The target is a protostome protein resembling subunit 18 of Mediator, the complex that links transcription regulators to RNA polymerase II.

Target sequence, possibly a single domain: MMSEFWNTAITAQVIPFQEWLMQGSVMNQQRETLKHRLEGLCDNTENGDETFVDHEMVYSLRNGDNSVTLHVRTALDHPDMPWHLRYVGSDMNKVDNIIVRSYIEAAVSKNISKFLTDMGFSLDYEYVAKGFLFRRGKMKVTVSTIFKMTLPGSTDLHNLEQVSGSHLVELSVMTSKTEQIEQDMKNFAEQLKPLVSLEKLDHRLLAN

Starting nanobody: EVQLVESGGGLVQAGGSLRLSCVASGITIRDDMIAWYRQPPGNERDWVATIFGRSIFYADSVKGRFTVSRDNAKNTLYLQMNSLEPEDTATYYCWDTDNKIWGQGTLVTVSS

In silico complex, binder last:
């Protein structure tokens, strides 16, 4: 199973990257102000082209004491786009306030869910995330509202329930090499204070 | 005070068209997930359409006939209803999903 997955990834020329990640949250009351600050700091236009409505499905396979977690993602607002399979490694913990972890992503078909189930994975949880994406150089910032499904298996937007009154803020960089990334991320994070404090945040909201 | 106010309802013959408006005050709806719902006489509210960013989602029963648009300068959401059928008769409401606010509704009656 894992060797066949790696052979497929190698054939597709998928190369693992590192994800550098800082996280925080804002309440409803400050979400608008944060978005305006990001519009001024980032390379995005004001057209609103950078929204997303994503369905995230988290699968796991337990093998003795070990487990493998895979994320399947699809864009509900762009149903004709390919689905994505994502593997994210453990935090390397080399940088105090920044998560650094290995990251592999590949485009897949809708059949990936059946394939994972047939391989013995089970669906642990799923959610819908909607929000805004901002870019500055190599850095990506998302502001997300997380919803749970009130009807199992249904992604209809009218059947979603917001899980909290707070919104997830993520600053990330995807890179194959390290250079001035830590300082650039910290400098950018300072420009968002006091609206949000980005750090190595408790990620239990999204469950590993 | 925060409110959503629908207007533009009325009596129209089958096959006709009508445009509803939902004007927001006390909040800015540009970045909100806003929906249209309708409640037929004696029935529960049914979802019609939702807009977020540039994306618009429609119920199957209205796809191709109804169009949602937004004018951010007027803080207003529109529902253009074409090829109306008697089954479209309902009170139409707008709903701000992020602020959890309903409008008061506007009645649309489609006659045979």
């Amino acid at each position: 199973m894992m060797s066949e997955f790696w052979n497929t990834a190698i054939t597709a020329q998928v190369i693992p990257f590192q994800e550098w990640l800082m996280q925080g949250s804002v309440m409803n009351q400050q979400r608008e102000t944060l978005k305006h600050r990001l519009e001024g700091l980032c390379d995005n236009t004001e057209n609103g082209d950078e929204t997303f409505v994503d369905h995230e499905m988290v699968y796991s396979l337990r093998n003795g004491d070990n487990s493998v977690t895979l994320h399947v993602r699809t864009a509900l607002d762009h149903p004709d786009m390919p689905w994505h399979l994502r593997y994210v490694g453990s935090d390397m913990n080399k940088v105090d306030n920044i998560i650094v972890r290995s990251y592999i992503e590949a485009a897949v078909s809708k059949n990936i869910s059946k394939f994972l189930t047939d391989m013995g994975f089970s669906l642990d949880y799923e959610y819908v995330a909607k929000g805004f994406l901002f870019r500055r150089g190599k850095m990506k910032v998302t502001v997300s509202t997380i919803f749970k499904m009130t009807l199992p298996g249904s992604t209809d937007l009218h059947n979603l329930e917001q899980v909290s009154g707070s919104h997830l803020v993520e600053l990330s960089v995807m890179t194959s090499k390290t250079e001035q990334i830590e300082q650039d991320m910290k400098n950018f994070a300072e420009q968002l204070k006091p609206l949000v404090s980005l750090e190595k945040l408790d990620h239990r909201l999204l469950a590993n | 005070e925060v409110q959503l106010v629908e207007s533009g309802g009325g009596l129209v013959q089958a096959g006709g068209s009508l445009r509803l408006s939902c004007v927001a005050s006390g909040i800015t709806i540009r970045d909100d997930m806003i929906a249209w719902y309708r409640q037929p006489p004696g029935n529960e509210r049914d979802w019609v359409a939702t807009i977020f960013g540039r994306s618009i989602f429609y119920a199957d029963s209205v796809k191709g006939r109804f169009t949602v648009s937004r004018d951010n300068a007027k803080n207003t959401l529109y529902l253009q209803m074409n090829s109306l059928e008697p089954e479209d008769t309902a009170t139409y409401y707008c709903w701000d999903t992020d602020n959890k606010i309903w409008g008061q509704g506007t009645l649309v009656t489609v006659s045979s």

The site was a patch of β-strands, including target Val53, Lys130 and Phe132, bordered by loops carrying Asp77 and Leu157 and by helical residues such as Arg31 and Lys35. Numbering runs sequentially along each chain and follows no antibody scheme. All structures and binding effects here are computed estimates, which experiments would still have to confirm.

## Ser55 and Asp98

Proline in place of Ser55 in CDR2, with asparagine in place of Asp98 in CDR3, scored far below the starting design. Ser55 had hydrogen-bonded to target Asp77, and Asp98 had formed salt bridges with target Arg31 and Lys130. Proline has no hydroxyl and asparagine no charge, so either swap could have mattered, but the mutant could not be placed reliably on the target.

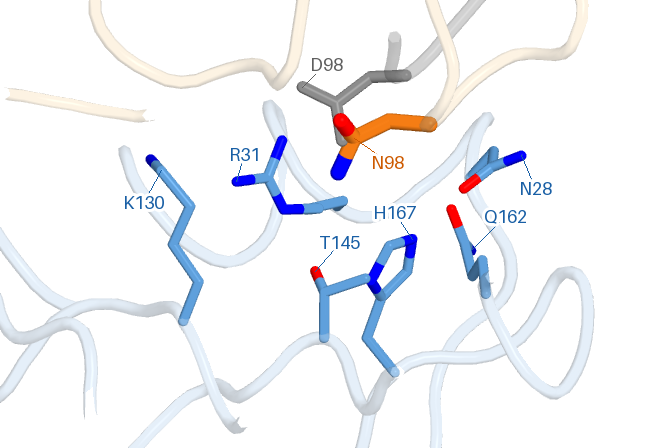
Asparagine in place of Asp98 near target Arg31 and Lys130, with the old side chain gray, the new one orange and target residues blue. Here and below, any dashes link polar atoms that lie close in one sampled model; the discussion ignores those that don't recur across predictions.

## Asp32 and Phe52

Serine in place of Asp32 in CDR1 and threonine in place of Phe52 in CDR2 were together predicted to impair binding severely. The binder's Phe52 ring had rested against target Thr51, Val53, Lys130, Gly131 and Phe132. The mutant docked differently, with the small threonine against target Ala106 and Ala107, and Ser32 found nothing lasting to replace the salt bridge to target Arg31.

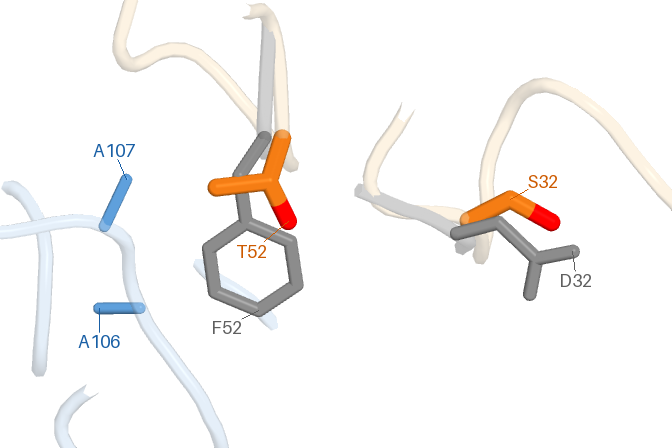
Threonine in place of Phe52 and serine in place of Asp32, with target Ala106 and Ala107 and the old binder overlaid on the new pose.

## Asp32

On its own, serine in place of Asp32 was also far inferior to the start by the score. The salt bridge to target Arg31 disappeared, and binder Arg54 let go of target Asn47. The starting pose probably relied on that charge pair, which a short, neutral side chain could not supply.

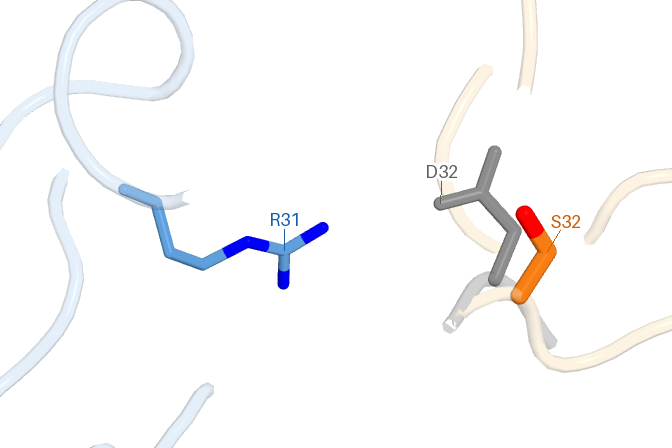
Serine in place of Asp32, shown with target Arg31.

## Phe57

Methionine in place of Phe57 in CDR2 scored above the start, and this mutant became the best design so far. The phenylalanine had lain against target Asp77 and Leu157, whereas methionine reached Val53 and Leu76 while keeping Asp77. Binder Met33 gained packing on target Val53 and Phe147, and the backbone of binder Asp31 bonded to target Lys130, although some contacts went, including binder Asp98's bridge to target Arg31. A flexible hydrophobic chain may have let the nanobody settle better than a rigid ring did.

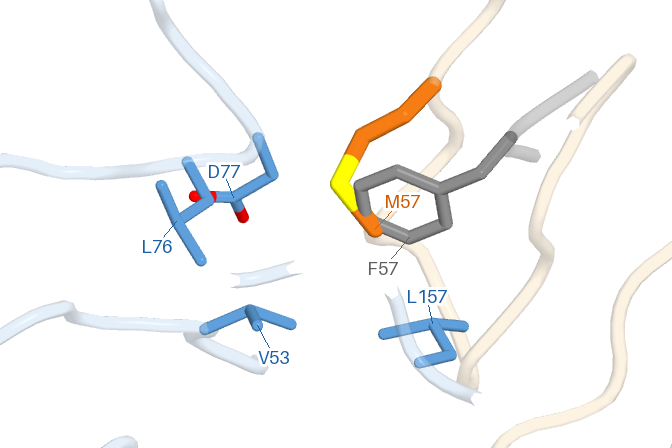
Methionine in place of Phe57 among target Val53, Leu76, Asp77 and Leu157.

## Thr50 and Phe52

With isoleucine in place of Thr50 and tyrosine in place of Phe52, both in CDR2, the mutant scored below the best design so far. Isoleucine packed against target Leu157 just as threonine had. Tyrosine gained a hydrogen bond to the backbone of target Gly131, but lost the packing on target Phe132 and a backbone bond to target Thr51. The extra hydroxyl may have displaced the ring, though neither swap was tested alone.

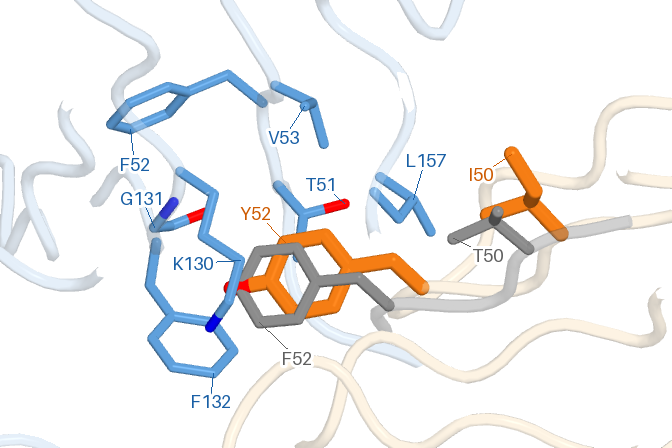
Tyrosine in place of Phe52 and isoleucine in place of Thr50, with target Thr51, Gly131, Phe132 and Leu157.

## Gly53

Aspartate in place of Gly53 in CDR2 was predicted to impair binding. Glycine had only grazed target Thr51, and aspartate found no stable partner. The pose shifted, giving binder Asp32 a salt bridge to target Arg31 but costing binder Tyr37 its bond to the backbone of target Leu157. The loop may have needed glycine's small size or backbone freedom.

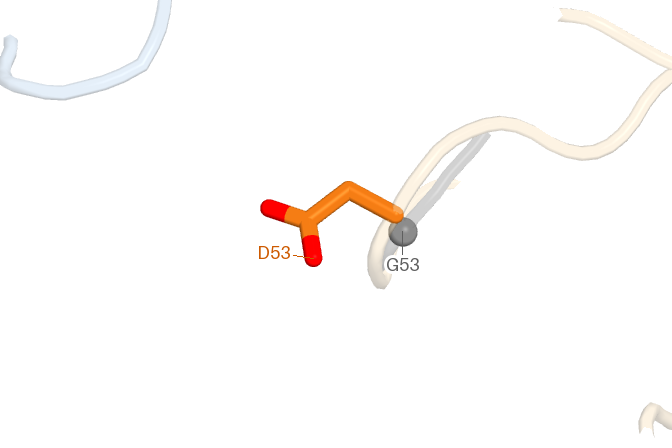
Aspartate in place of Gly53, with the old binder overlaid on the new pose and no target residue near enough to draw.

## Arg54 and Ser55

A mutant with glycine in place of Arg54 and threonine in place of Ser55 fell far below the best design so far by the score. These CDR2 residues had formed a polar network: Arg54 lay along target Asn47 and Glu50 and bonded to the Gly48 backbone, both made backbone bonds to target Thr51, and Ser55 also bonded to target Asp77. Their replacements merely brushed the surface. Losing that network was the likely cost, although the blame could not be divided between the swaps.

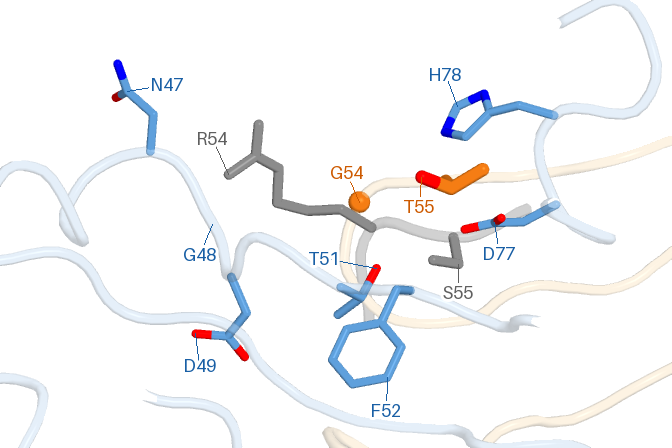
Threonine in place of Ser55 and glycine in place of Arg54, near target Asn47, Gly48, Thr51 and Asp77.

## Ile56 and Met57

Lysine in place of Ile56 in CDR2, together with phenylalanine in place of Met57, scored far below the best design so far. Ile56 had hardly met target Asp77, and lysine made no lasting contact. The restored ring went back to target Asp77 and Leu157, abandoning Val53 and Leu76, and binder Asp31 lost its backbone bond to target Lys130. This undid several of methionine's gains, which pointed to position 57 as the likelier cause.

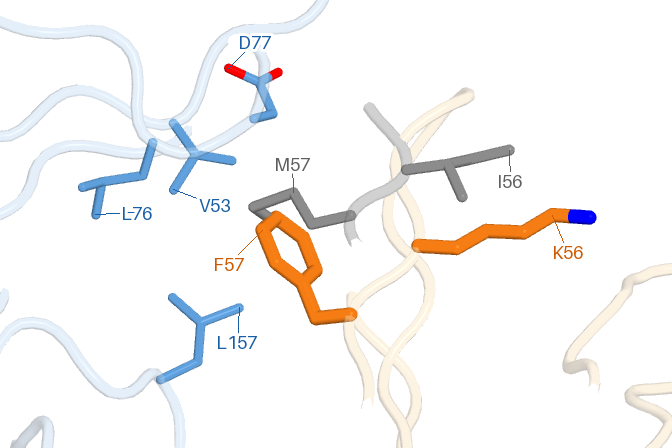
Phenylalanine in place of Met57 and lysine in place of Ile56, with target Val53, Leu76, Asp77 and Leu157.

## Gly53 and Ile56

Glutamate in place of Gly53 and threonine in place of Ile56 gave a mutant that was inferior by the score. Glutamate formed a salt bridge with target Lys35 and packed against Thr51 and Phe132, while threonine had no steady partner. However, binder Phe52 lost its backbone bond to target Thr51, and binder Arg54 came off target Asn47 and Glu50. The new charge pair apparently did not repay the disturbance to the loop.

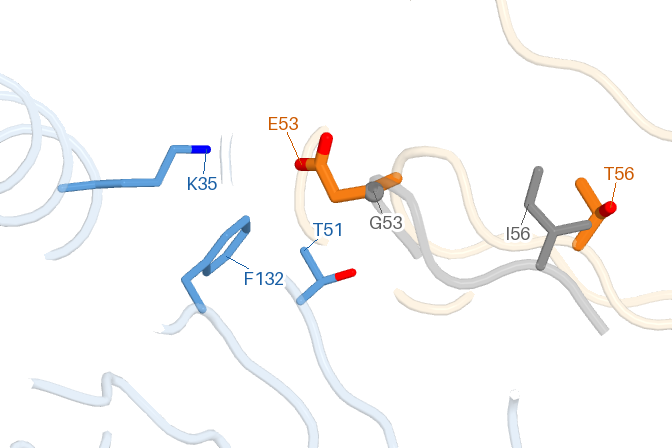
Glutamate in place of Gly53 and threonine in place of Ile56, with target Lys35, Thr51 and Phe132.

## Met33 and Arg54

Leucine in place of Met33 in CDR1, with lysine in place of Arg54, was predicted to improve binding. Both swaps joined Met57 in the best design so far. Leucine kept methionine's contacts with target Lys130 and Leu157 but gave up Val53 and Phe147. Lysine preserved the positive charge and the backbone bond to target Thr51, while bonding to the backbone of target Asn47 instead of Gly48. These contacts did not obviously explain the gain, and neither swap could be credited alone.

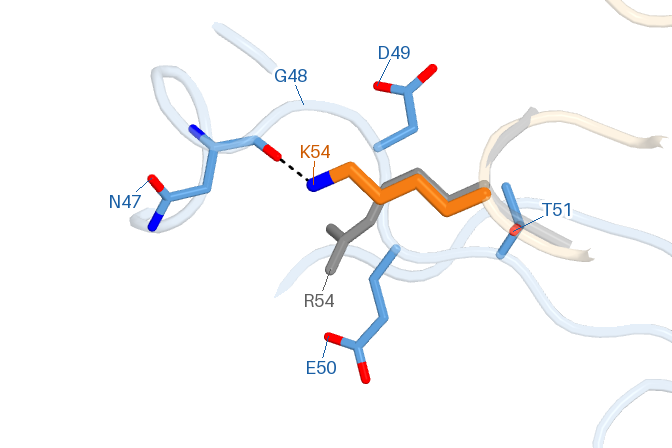
Lysine in place of Arg54 beside the target stretch from Asn47 to Thr51.

## Ile29 and Ile56

The score was essentially unchanged by leucine in place of Ile29 in CDR1 and lysine in place of Ile56, so neither was kept. Position 29 had no regular contact with the target before or after, and both side chains at 56 only skimmed target Asp77.

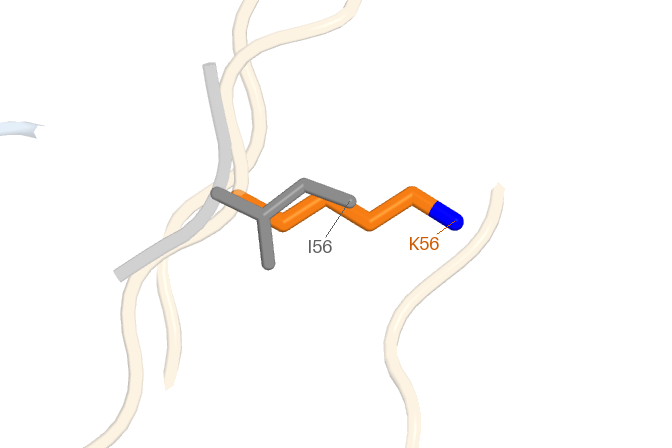
Lysine in place of Ile56, with no target residue close enough to be drawn.

## Gly53 and Asp98

Tyrosine in place of Gly53, combined with threonine in place of Asp98, scored far below the best design so far. No dependable pose emerged. A bulky ring where glycine had grazed target Thr51 and the removal of the charge paired with target Lys130 were both plausible causes.

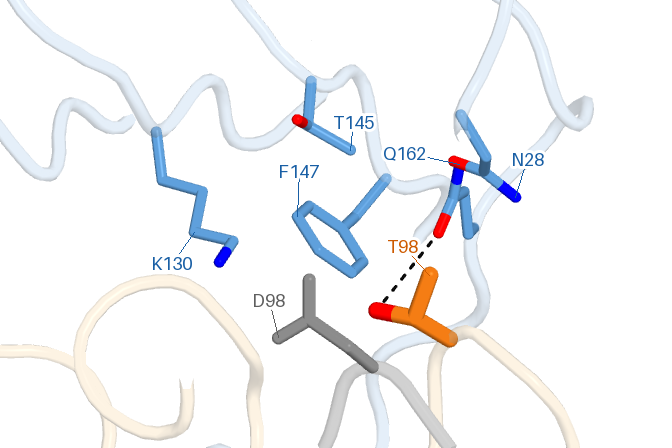
Threonine in place of Asp98, with target Lys130, Thr145, Phe147 and Gln162.

## Gly53 and Ser55

Arginine in place of Gly53 and methionine in place of Ser55 were predicted to weaken binding greatly. Arginine bridged to target Asp49 and packed against Thr51 and Phe132, but brought its positive charge close to target Lys35. Methionine still touched target Asp77, yet all of serine's hydrogen bonds were gone, as was binder Lys54's backbone bond to target Thr51. Repulsion and lost bonds may both have contributed.

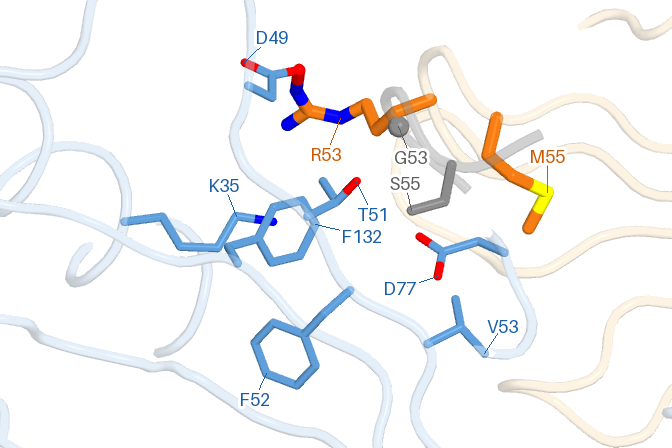
Methionine in place of Ser55 and arginine in place of Gly53, with target Lys35, Asp49, Thr51 and Asp77.

## Asp31 and Leu33

By the score, a mutant with glutamine in place of Asp31 and serine in place of Leu33 was far inferior. Glutamine still packed against target Phe132, but lacked aspartate's salt bridge to target Lys35 and backbone bond to Lys130. Serine kept target Lys130 and lost Leu157, and the pose shifted. Giving up a charge pair and hydrophobic bulk together probably loosened CDR1, outweighing any relief from Asp31's repulsion with target Glu32.

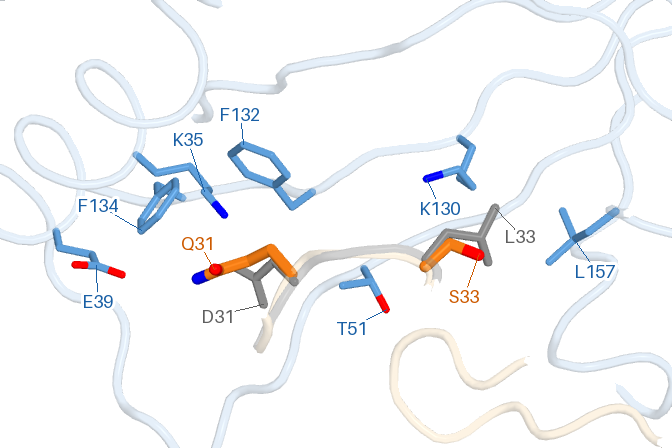
Glutamine in place of Asp31 and serine in place of Leu33, near target Lys35, Lys130, Phe132 and Leu157, with the old binder overlaid on the new pose.

## Ile56

Lysine in place of Ile56, now alone, scored level with the best design so far and was not carried forward. Like isoleucine, it only grazed target Asp77, forming no salt bridge. This supported the view that the earlier loss, when it accompanied Phe57, had come mainly from the ring.

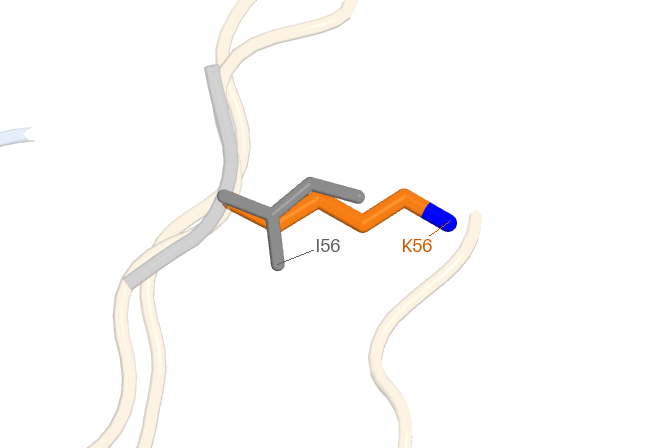
Lysine in place of Ile56 as a single swap, with no target residue within drawing range.

## Arg30 and Thr97

Serine in place of Arg30 in CDR1, with leucine in place of Thr97 in CDR3, scored below the best design so far. Serine escaped arginine's repulsion with target Lys35 but forfeited its salt bridge to target Glu32. Leucine kept threonine's packing on target Phe147 and Leu160 and added Lys130, while binder Asp31 lost its bond to that lysine and binder Tyr37 left target Asp156. The extra packing seemingly could not offset these losses.

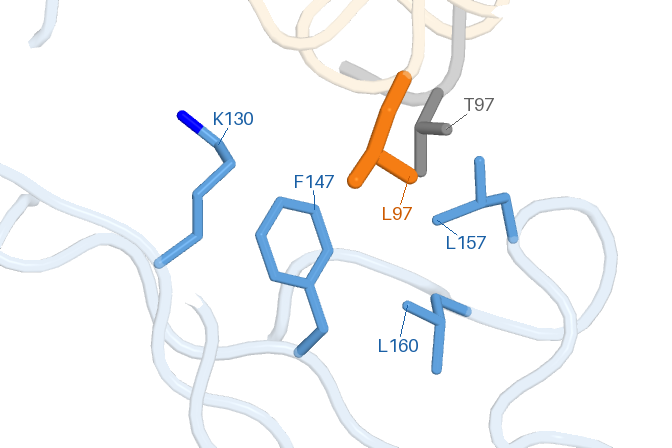
Leucine in place of Thr97 among target Lys130, Phe147, Leu157 and Leu160.

## Trp95

Methionine in place of Trp95 in CDR3 was predicted to impair binding. The indole had packed against target Leu157 and His158, which methionine scarcely reached, and binder Tyr37 lost its hold on target Asp156. New contacts from binder Leu33 and Asp98 to target Phe147 did not compensate, suggesting that this target loop needed a broad ring to rest against.

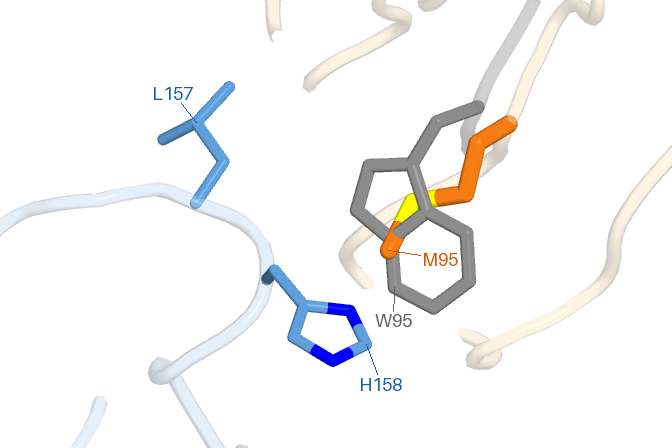
Methionine in place of Trp95, with target Leu157 and His158.

## What the target wants

The best design overall carried leucine in place of Met33, lysine in place of Arg54 and methionine in place of Phe57. It scored above the start, with a confidently predicted interface.

Final nanobody: EVQLVESGGGLVQAGGSLRLSCVASGITIRDDLIAWYRQPPGNERDWVATIFGKSIMYADSVKGRFTVSRDNAKNTLYLQMNSLEPEDTATYYCWDTDNKIWGQGTLVTVSS

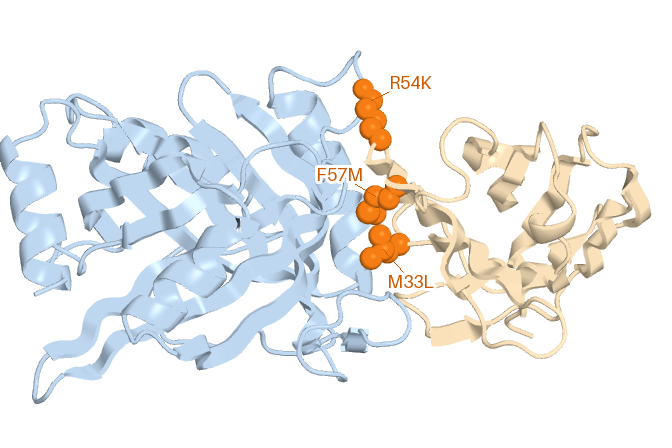
The whole final complex, with the target pale blue, the binder pale orange and side chains that differ from the start as orange spheres.

The predictions favored flexible methionine at binder position 57, against target Leu76 and Asp77, and a large aromatic at 95, against target Leu157 and His158. Both preferences rested on single swaps. Evidence from paired swaps supported phenylalanine at 52 on the target's strands, leucine at 33, a long basic residue at 54, and serine at 55 bonding to target Thr51 and Asp77. Framework Tyr37 and Trp102 also held the target loop around His158, but were never varied.

The favored charges complemented the target: binder Arg30 with target Glu32, binder Asp31 with target Lys35, and binder Asp98 with target Lys130. Binder Asp32 mattered in the starting pose, although it made no steady contact in the final one. Positions 29 and 56 tolerated the leucine and lysine tried there.

The predictions argued against restoring phenylalanine at 57, neutralizing those charges, breaking CDR2's hydrogen bonds to target Thr51, or putting a side chain at 53. Every mutant lacking Gly53 scored lower, even those that gained a salt bridge.